Designing a minibinder against a Moraxella peptidase S11 domain

A tyrosine on one of the target's strands lies at the meeting point of a loop, a helix and a strand of the binder. The target is the N-terminal domain of a peptidase S11 D-alanyl-D-alanine carboxypeptidase A family protein from Moraxella, and the minibinder has 75 residues. All structures and binding effects described here are computed, and none has been measured in the laboratory.

Target sequence: MPINSDGIPDFDNLIYSHNVDDHSYPASTTKVLTALTALDHVSLQTSVTIIQSDLVAGSGHNLQDGDVISVQDLIINMMLPSSNIAAMALARVAASAAGEDFISLMNKKAASLGMTSSRFINPTGLPNSRQLTTARDLMLLGVAASKHPKLSNLWSLKSATLTITGSNARSISVKSSFIDVKDRAWCIGGKSGTIVKWGYNLLCHVRLQNGYTGIAVILKTPSKKQRDIEMISMVEYAKLL

Starting binder sequence: SNPNLPLHMPGATKEDFKELKRLAKAGDRKAAKKLQKEINKRGEKVIKRMRERASDDDEDLLKILDMRYTFYDLN

The predicted pose of the binder on its target:
Amino acid sequence: MPINSDGIPDFDNLIYSHNVDDHSYPASTTKVLTALTALDHVSLQTSVTIIQSDLVAGSGHNLQDGDVISVQDLIINMMLPSSNIAAMALARVAASAAGEDFISLMNKKAASLGMTSSRFINPTGLPNSRQLTTARDLMLLGVAASKHPKLSNLWSLKSATLTITGSNARSISVKSSFIDVKDRAWCIGGKSGTIVKWGYNLLCHVRLQNGYTGIAVILKTPSKKQRDIEMISMVEYAKLL
Amino acid sequence: SNPNLPLHMPGATKEDFKELKRLAKAGDRKAAKKLQKEINKRGEKVIKRMRERASDDDEDLLKILDMRYTFYDLN
């Protein structure tokens, strides 16, 4: 198993585990990797012009051709309302800056984090049979996100106002797509994902007692309600430790 | 009251929860984690037995058993 020489989590610190190596669809939890990968190549302040090829269907469809938006606001639009357009735009500009295909960059980043049971084929998490992960690997992704000085501050936001310039200048208000968990005082970051016929996912960075923190992953729940109930239960019991 | 067993700790007993709370109040995190690992090990056996006994028409149970979860202590 390839090992990232520094920062590899100690698996003796798993408090709960169930089916952690079962193949799973990441859905929009993929966007956490997209953000981490892109931030290796672009700064938060870089302005991005949205182009026609970015305009894929799906979640968070609040950008249009010709909009100008910062990388920071793209990441917020990706993390909170789960914008597929933001993921595509970020992937495009990061690939240009790196001079390398973004999917290749994503998989190199995943390997460097020790996510050896994962394969990514798009930056959005739109379903594909060749795009797979595990709860263990998403936990590794969450550890990396929680330690990232820029992403950790952005995926913690409950809501934000995005600034759009260009020919259709405007402000866009966005809010978290998993607000019942995100509003908990112990939730200090996270990303949800959904594939309707497969299940509901949630990855969270959480505050425990006495300054301790943790990464919680739940995948393939039968509903959003069950997902949120199970996440809350895991965190509240982990606080006893 | 009747302990509502959380799905992530199917092997837990009422006495386990009392001891976890006692250890947490005492600040003995190492002992609390050790007990949690023992609870998890019992839970794996409970899950395996539930899966072996589930019939094909227990769709809700099978969906619950098919979830994946983990909790990692960053400390």

That tyrosine is Tyr16. The binder's C-terminal strand, from Arg68 to Asp73, runs between two target segments, pairing its backbone with Asn13 to His18 on one side and Ile215 to Leu219 on the other. The binder's N-terminal loop and first two helices lie around the target's Tyr237, Leu240 and Leu241. Each round mutates the best design so far and is compared with it.

The first round introduces K37R/D66N/N75L, and predicted affinity falls sharply. The binder's Asp66 forms a salt bridge with target Lys220, which neutral asparagine cannot keep. Arg37 and Leu75 also give up hydrogen bonds to the target backbone, at Asp12 and Thr213 respectively. Each mutation removes a polar link, and any could contribute.

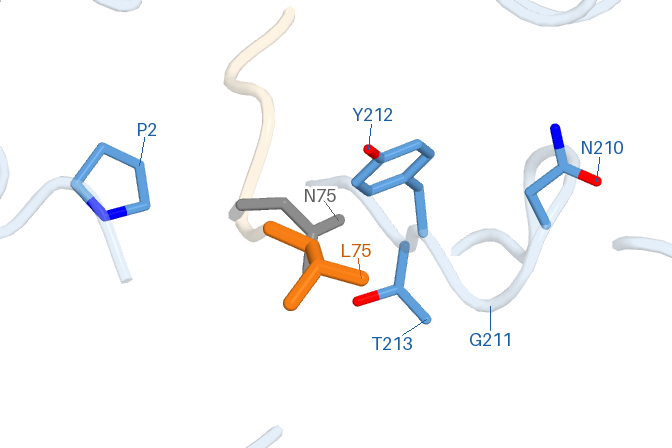
N75L near target Tyr212 and Thr213, with the old side chain gray, the new one orange and target residues blue. The close-ups each come from a single predicted structure, whose polar contacts are dashed; the discussion ignores those that don't recur across predictions.

With K21R/R68L/L74Y, predicted affinity again falls steeply. The variant has no reliable pose, so only the old contacts offer clues. The binder's Arg68 hydrogen-bonds to target Ser24 and the His23 backbone, which a leucine side chain cannot do, while tyrosine may be too large to replace Leu74 against target Val143 and Ile215.

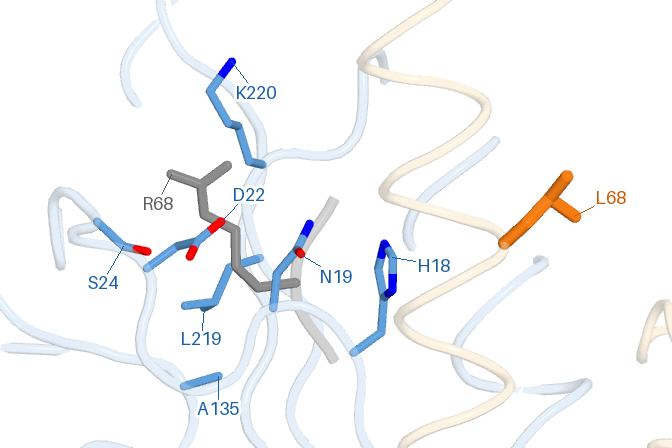
R68L laid onto the earlier design's pose, near target Asp22, Ser24 and Lys220.

Round three brings L20Y/A32V/Y69W and a large fall in predicted affinity. Binder positions 20 and 32 only graze the target before and after. Trp69 preserves the backbone pairing with target His18 but loses the tyrosine's packing on Ser17 and Met234, suggesting that the larger ring fits poorly, although it is not tested alone.

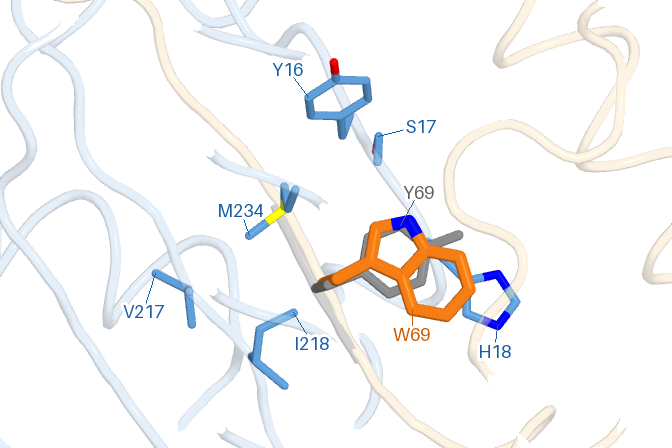
Y69W among target Tyr16, His18, Ile218 and Met234.

Predicted affinity falls with K21R/L74Q. The binder's Gln74 gains hydrogen bonds to target Ser146, His205 and Thr213 but leaves Val143, and Arg21 loosens the contact with target Leu240. New hydrogen bonds need not repay lost nonpolar packing, since polar groups must shed water to form them.

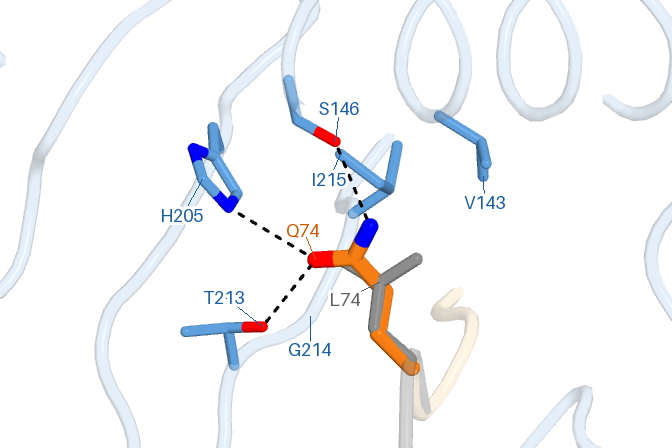
L74Q with target Val143, Ser146, His205 and Thr213.

Round five tests Q36M/T70V/Y72F, and predicted affinity rises. The binder's Met36 adds packing on target Ile15 and Leu240. Val70 trades threonine's hydrogen bond to the target Tyr16 backbone for contact with Leu14 and Val20. Phe72 loses the hydroxyl that bonded to the target Asp10 backbone but stays against Leu14, Met139 and Val143. All three remove polar groups from largely nonpolar surroundings, a plausible shared explanation. This variant becomes the best design so far.

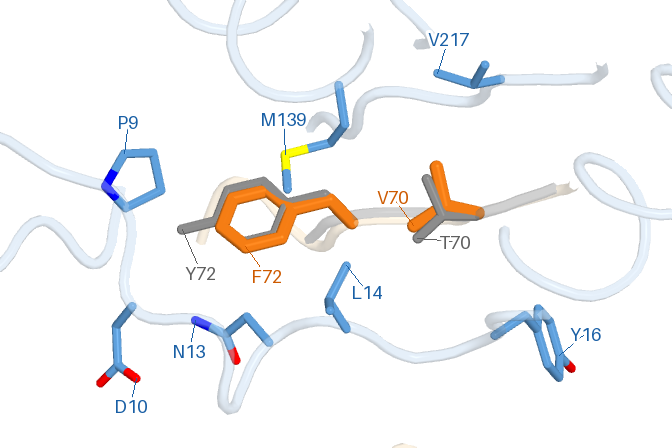
Y72F and T70V near target Leu14, Tyr16, Met139 and Val217.

A32R/R68N/V70S makes predicted affinity fall sharply, and the complex cannot be modelled with confidence. Asparagine is probably too short to reproduce the hydrogen bonds of the binder's Arg68, and serine puts a hydroxyl where Val70 meets target Met139 and Val217. Arg32 also brings bulk and charge to a position beside target Leu241.

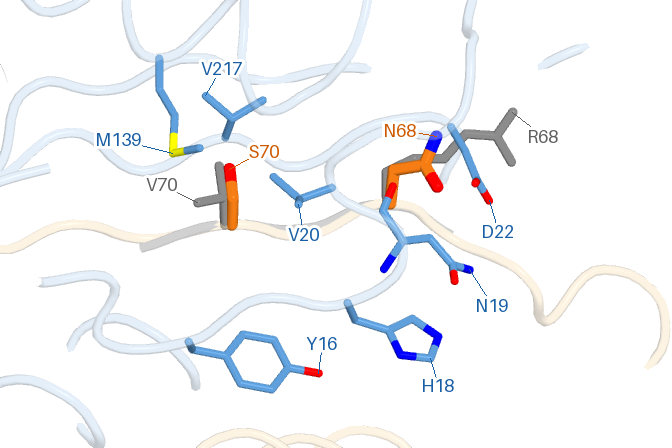
R68N and V70S near target Asn19, Asp22, Met139 and Val217.

H8Y/F72M leaves predicted affinity essentially unchanged. The binder's Tyr8 adds packing on target Tyr16 and Tyr237, while Met72 keeps Leu14 and Met139 but loses Pro9 and Val143. The mutations may each be tolerated or may offset one another, and neither is carried forward.

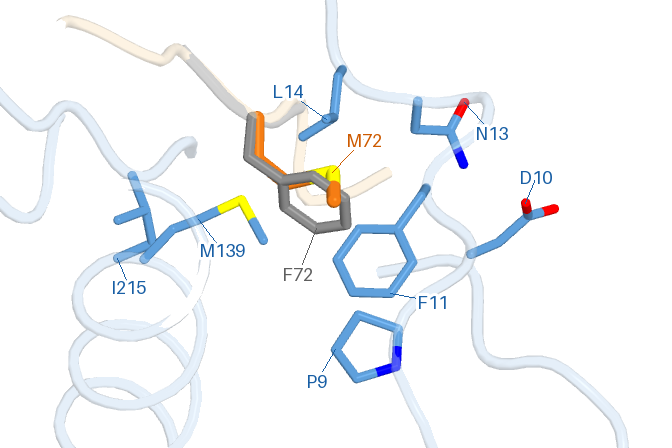
F72M near target Phe11, Leu14 and Met139.

For F71Q/F72M, the fall in predicted affinity is large. The binder's Phe71 occupies a hydrophobic pocket that includes target Val206, Leu208, Ala216 and Ala238. Gln71 retains the backbone pairing but reaches only Ala216 of these. Since Met72 appears in the previous round without a net penalty, the polar residue in the underfilled pocket is the likelier cause.

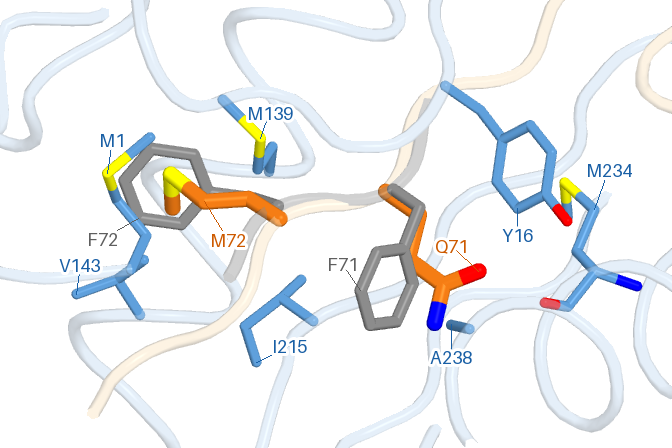
F71Q and F72M with target Tyr16, Met139, Met234 and Ala238.

In round nine, L65I/M67W/D73E, predicted affinity falls. The binder's Ile65 keeps its backbone hydrogen bonds, and Trp67 extends to target Pro222 and Gln226. Glu73 shifts its packing from target Asn13 and Leu241 to Tyr212, while the binder's Asn75 loses its bond to the Thr213 backbone. A disturbed binder tail may outweigh the tryptophan's added contact.

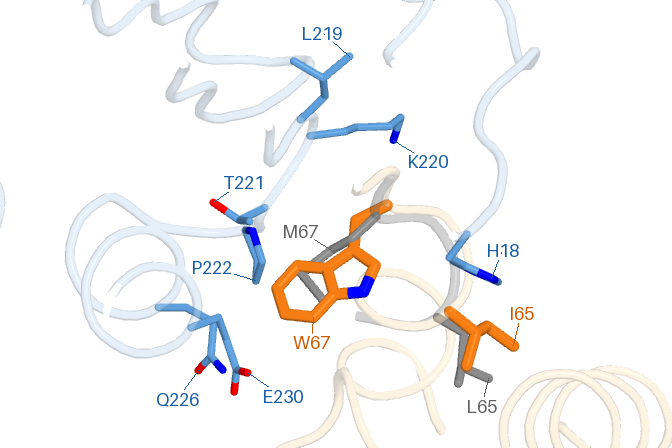
M67W and L65I near target His18, Thr221, Pro222 and Gln226.

Predicted affinity also falls under M36F/F71S/F72L. The binder's Ser71 hydrogen-bonds to the target Tyr16 backbone but is far too small to reach Val206 and Leu208. Leu72 loses target Val143, and Phe36 exchanges target Tyr16 and Leu240 for Tyr237. The vacated pocket is a likely cost, though the effects cannot be separated.

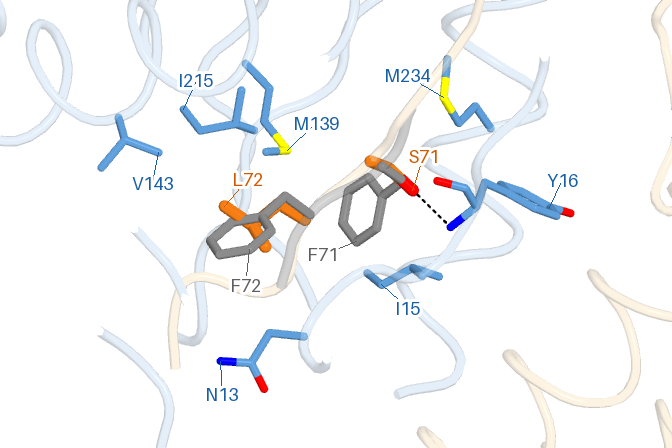
F71S and F72L near target Ile15, Tyr16, Met139 and Met234.

With N40E/M67Y, predicted affinity holds about level. The binder's Glu40 adds a hydrogen bond to target Ser17, and Tyr67 spreads onto target Ile218, Lys220 and Pro222. Contacts elsewhere are both gained and lost, and the enlarged footprint brings no clear benefit. The round-five design is retained.

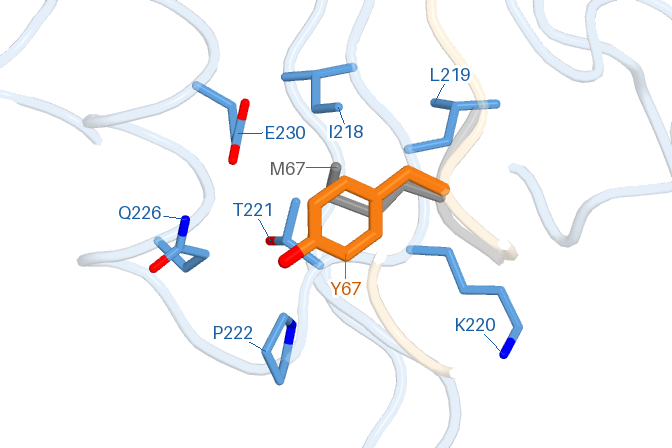
M67Y against target Ile218, Lys220, Pro222 and Glu230.

Round twelve combines A24P/R68M/L74Y, and predicted affinity falls. The binder's Met68 follows much of the arginine's path and removes a positive charge near target Lys220, but forfeits the hydrogen bonds to His23 and Ser24. Tyr74, like the earlier glutamine, gains polar bonds and leaves target Val143; it also loses backbone pairing with Thr213. Pro24 adds contact with target Leu241 but may strain the binder's first helix.

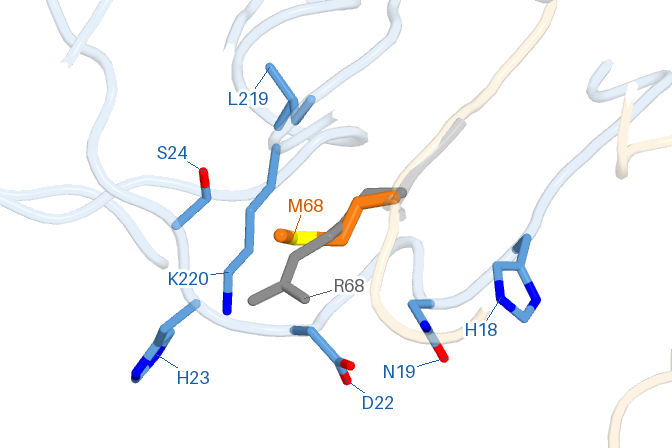
R68M beside target Asp22, His23, Ser24 and Lys220.

A fall in predicted affinity follows A32M/N40Q/M67V. The binder's Met32 now reaches target Leu240 and Leu241, although Met36 loses Leu240, and Gln40 keeps the asparagine's contacts. The shorter Val67 no longer touches target Glu230. These modest shifts do not clearly explain the result.

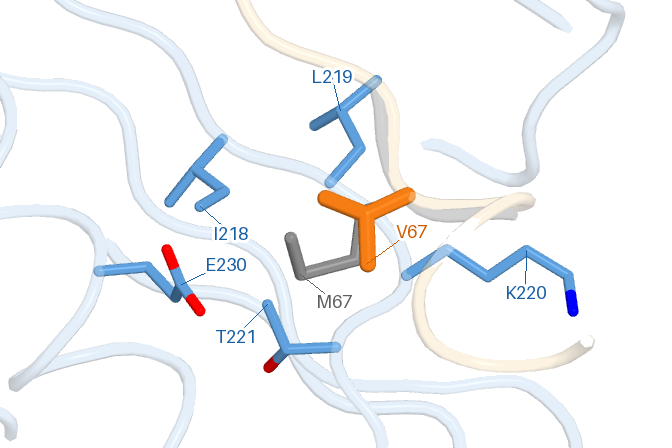
M67V near target Thr221 and Glu230.

M67E/F71H sends predicted affinity sharply down, with no dependable pose to inspect. Histidine is aromatic but smaller and more polar than the binder's Phe71, and probably suits the hydrophobic pocket poorly. Glutamate at binder position 67 could also be repelled by target Glu230, which the methionine touches.

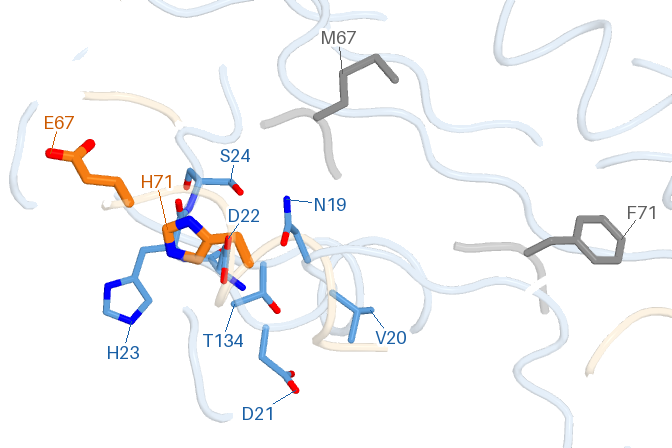
F71H and M67E laid onto the earlier design's pose, with target Asn19, Val20 and Asp22.

Round fifteen introduces P10R/I64L, and predicted affinity rises. Binder position 10 has no persistent target contact with either residue, and Leu64 merely brushes target Gln226 and Glu230, where isoleucine brushed Pro222. Elsewhere, the binder's His8 gains packing on target Tyr16 and Tyr237, while other contacts lapse. Direct contacts do not explain the gain; a freer loop or leucine's greater helix propensity might. Both mutations join the best design so far.

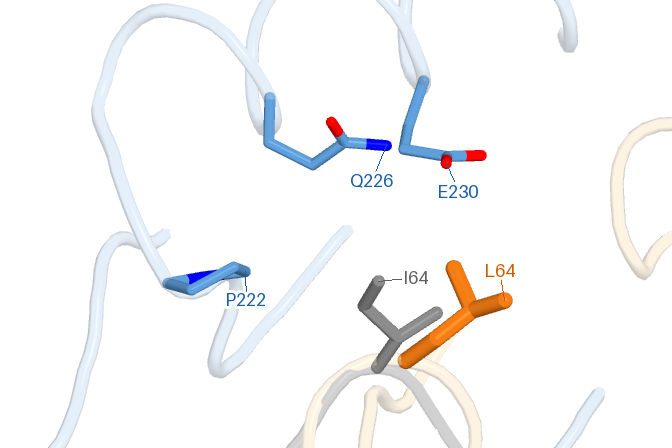
I64L near target Pro222, Gln226 and Glu230.

With D66A/F71L, predicted affinity falls. The binder's Ala66 abandons the salt bridge to target Lys220. Leu71 is hydrophobic and keeps target Ala216 and Ala238, yet stops short of Val206 and Leu208, suggesting that this pocket needs size as well as nonpolar character. Either loss could be responsible.

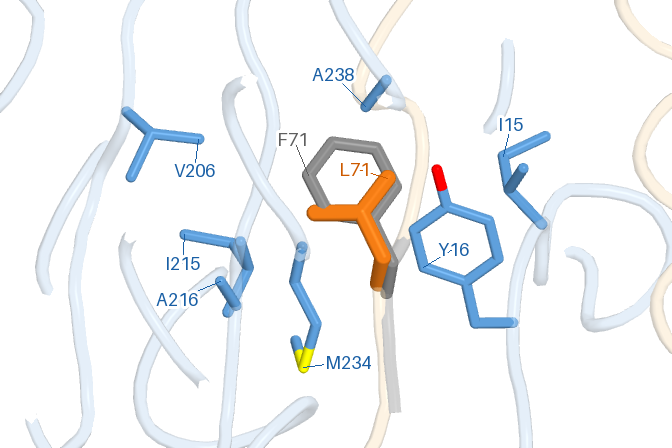
F71L among target Val206, Ala216 and Ala238.

M36F/V70A makes little difference to predicted affinity. The binder's Ala70 keeps its backbone pairing with target Val217 but loses the valine's side-chain packing, while Phe36 retains the methionine's partners and adds target Tyr16. One mutation may compensate for the other, or position 70 may simply tolerate a small side chain. Neither is adopted.

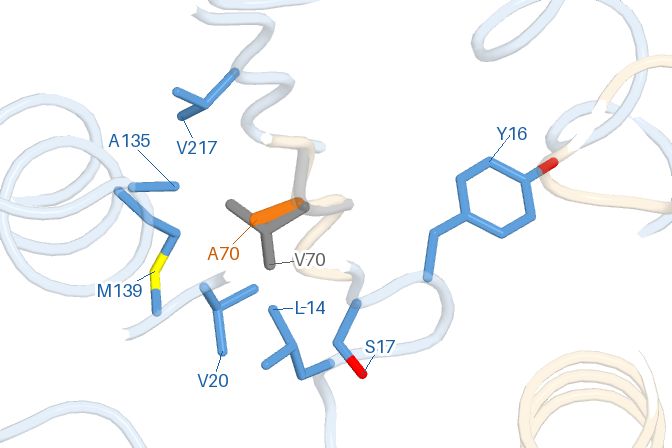
V70A near target Leu14, Val20, Met139 and Val217.

The best design overall is that of round fifteen, carrying P10R/Q36M/I64L/T70V/Y72F. Its predicted affinity is far above that of the starting binder, and its interface is modelled with confidence.

Final binder sequence: SNPNLPLHMRGATKEDFKELKRLAKAGDRKAAKKLMKEINKRGEKVIKRMRERASDDDEDLLKLLDMRYVFFDLN

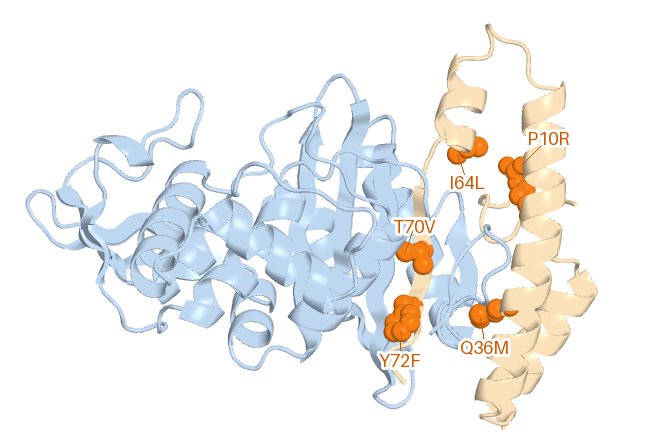
The whole final complex, with the target pale blue, the binder pale orange and the side chains that differ from the start as orange spheres.

The predictions favor a binder that pairs its strand with the target on both sides and matches each side chain to the surface beneath it, though all positional preferences are inferred from combined mutations. The clearest is phenylalanine at binder position 71, reaching target Val206 and Leu208; every variant with a smaller or more polar residue there fares worse. Nonpolar residues are favored at binder positions 70 and 72, against target Leu14 and Met139, and at position 36, against target Ile15 and Leu240, with some apparent latitude in shape. The models also favor keeping the binder's Tyr69 beside target Met234 and its Leu74 against target Val143.

At the start of the strand the modelled preference is polar, with the binder's Arg68 bonding to target His23 and Ser24 and its Asp66 pairing with target Lys220. The predictions argue against removing these links, underfilling the phenylalanine pocket or trading nonpolar packing at binder position 74 for hydrogen bonds, and they show no advantage in aromatic bulk at position 67.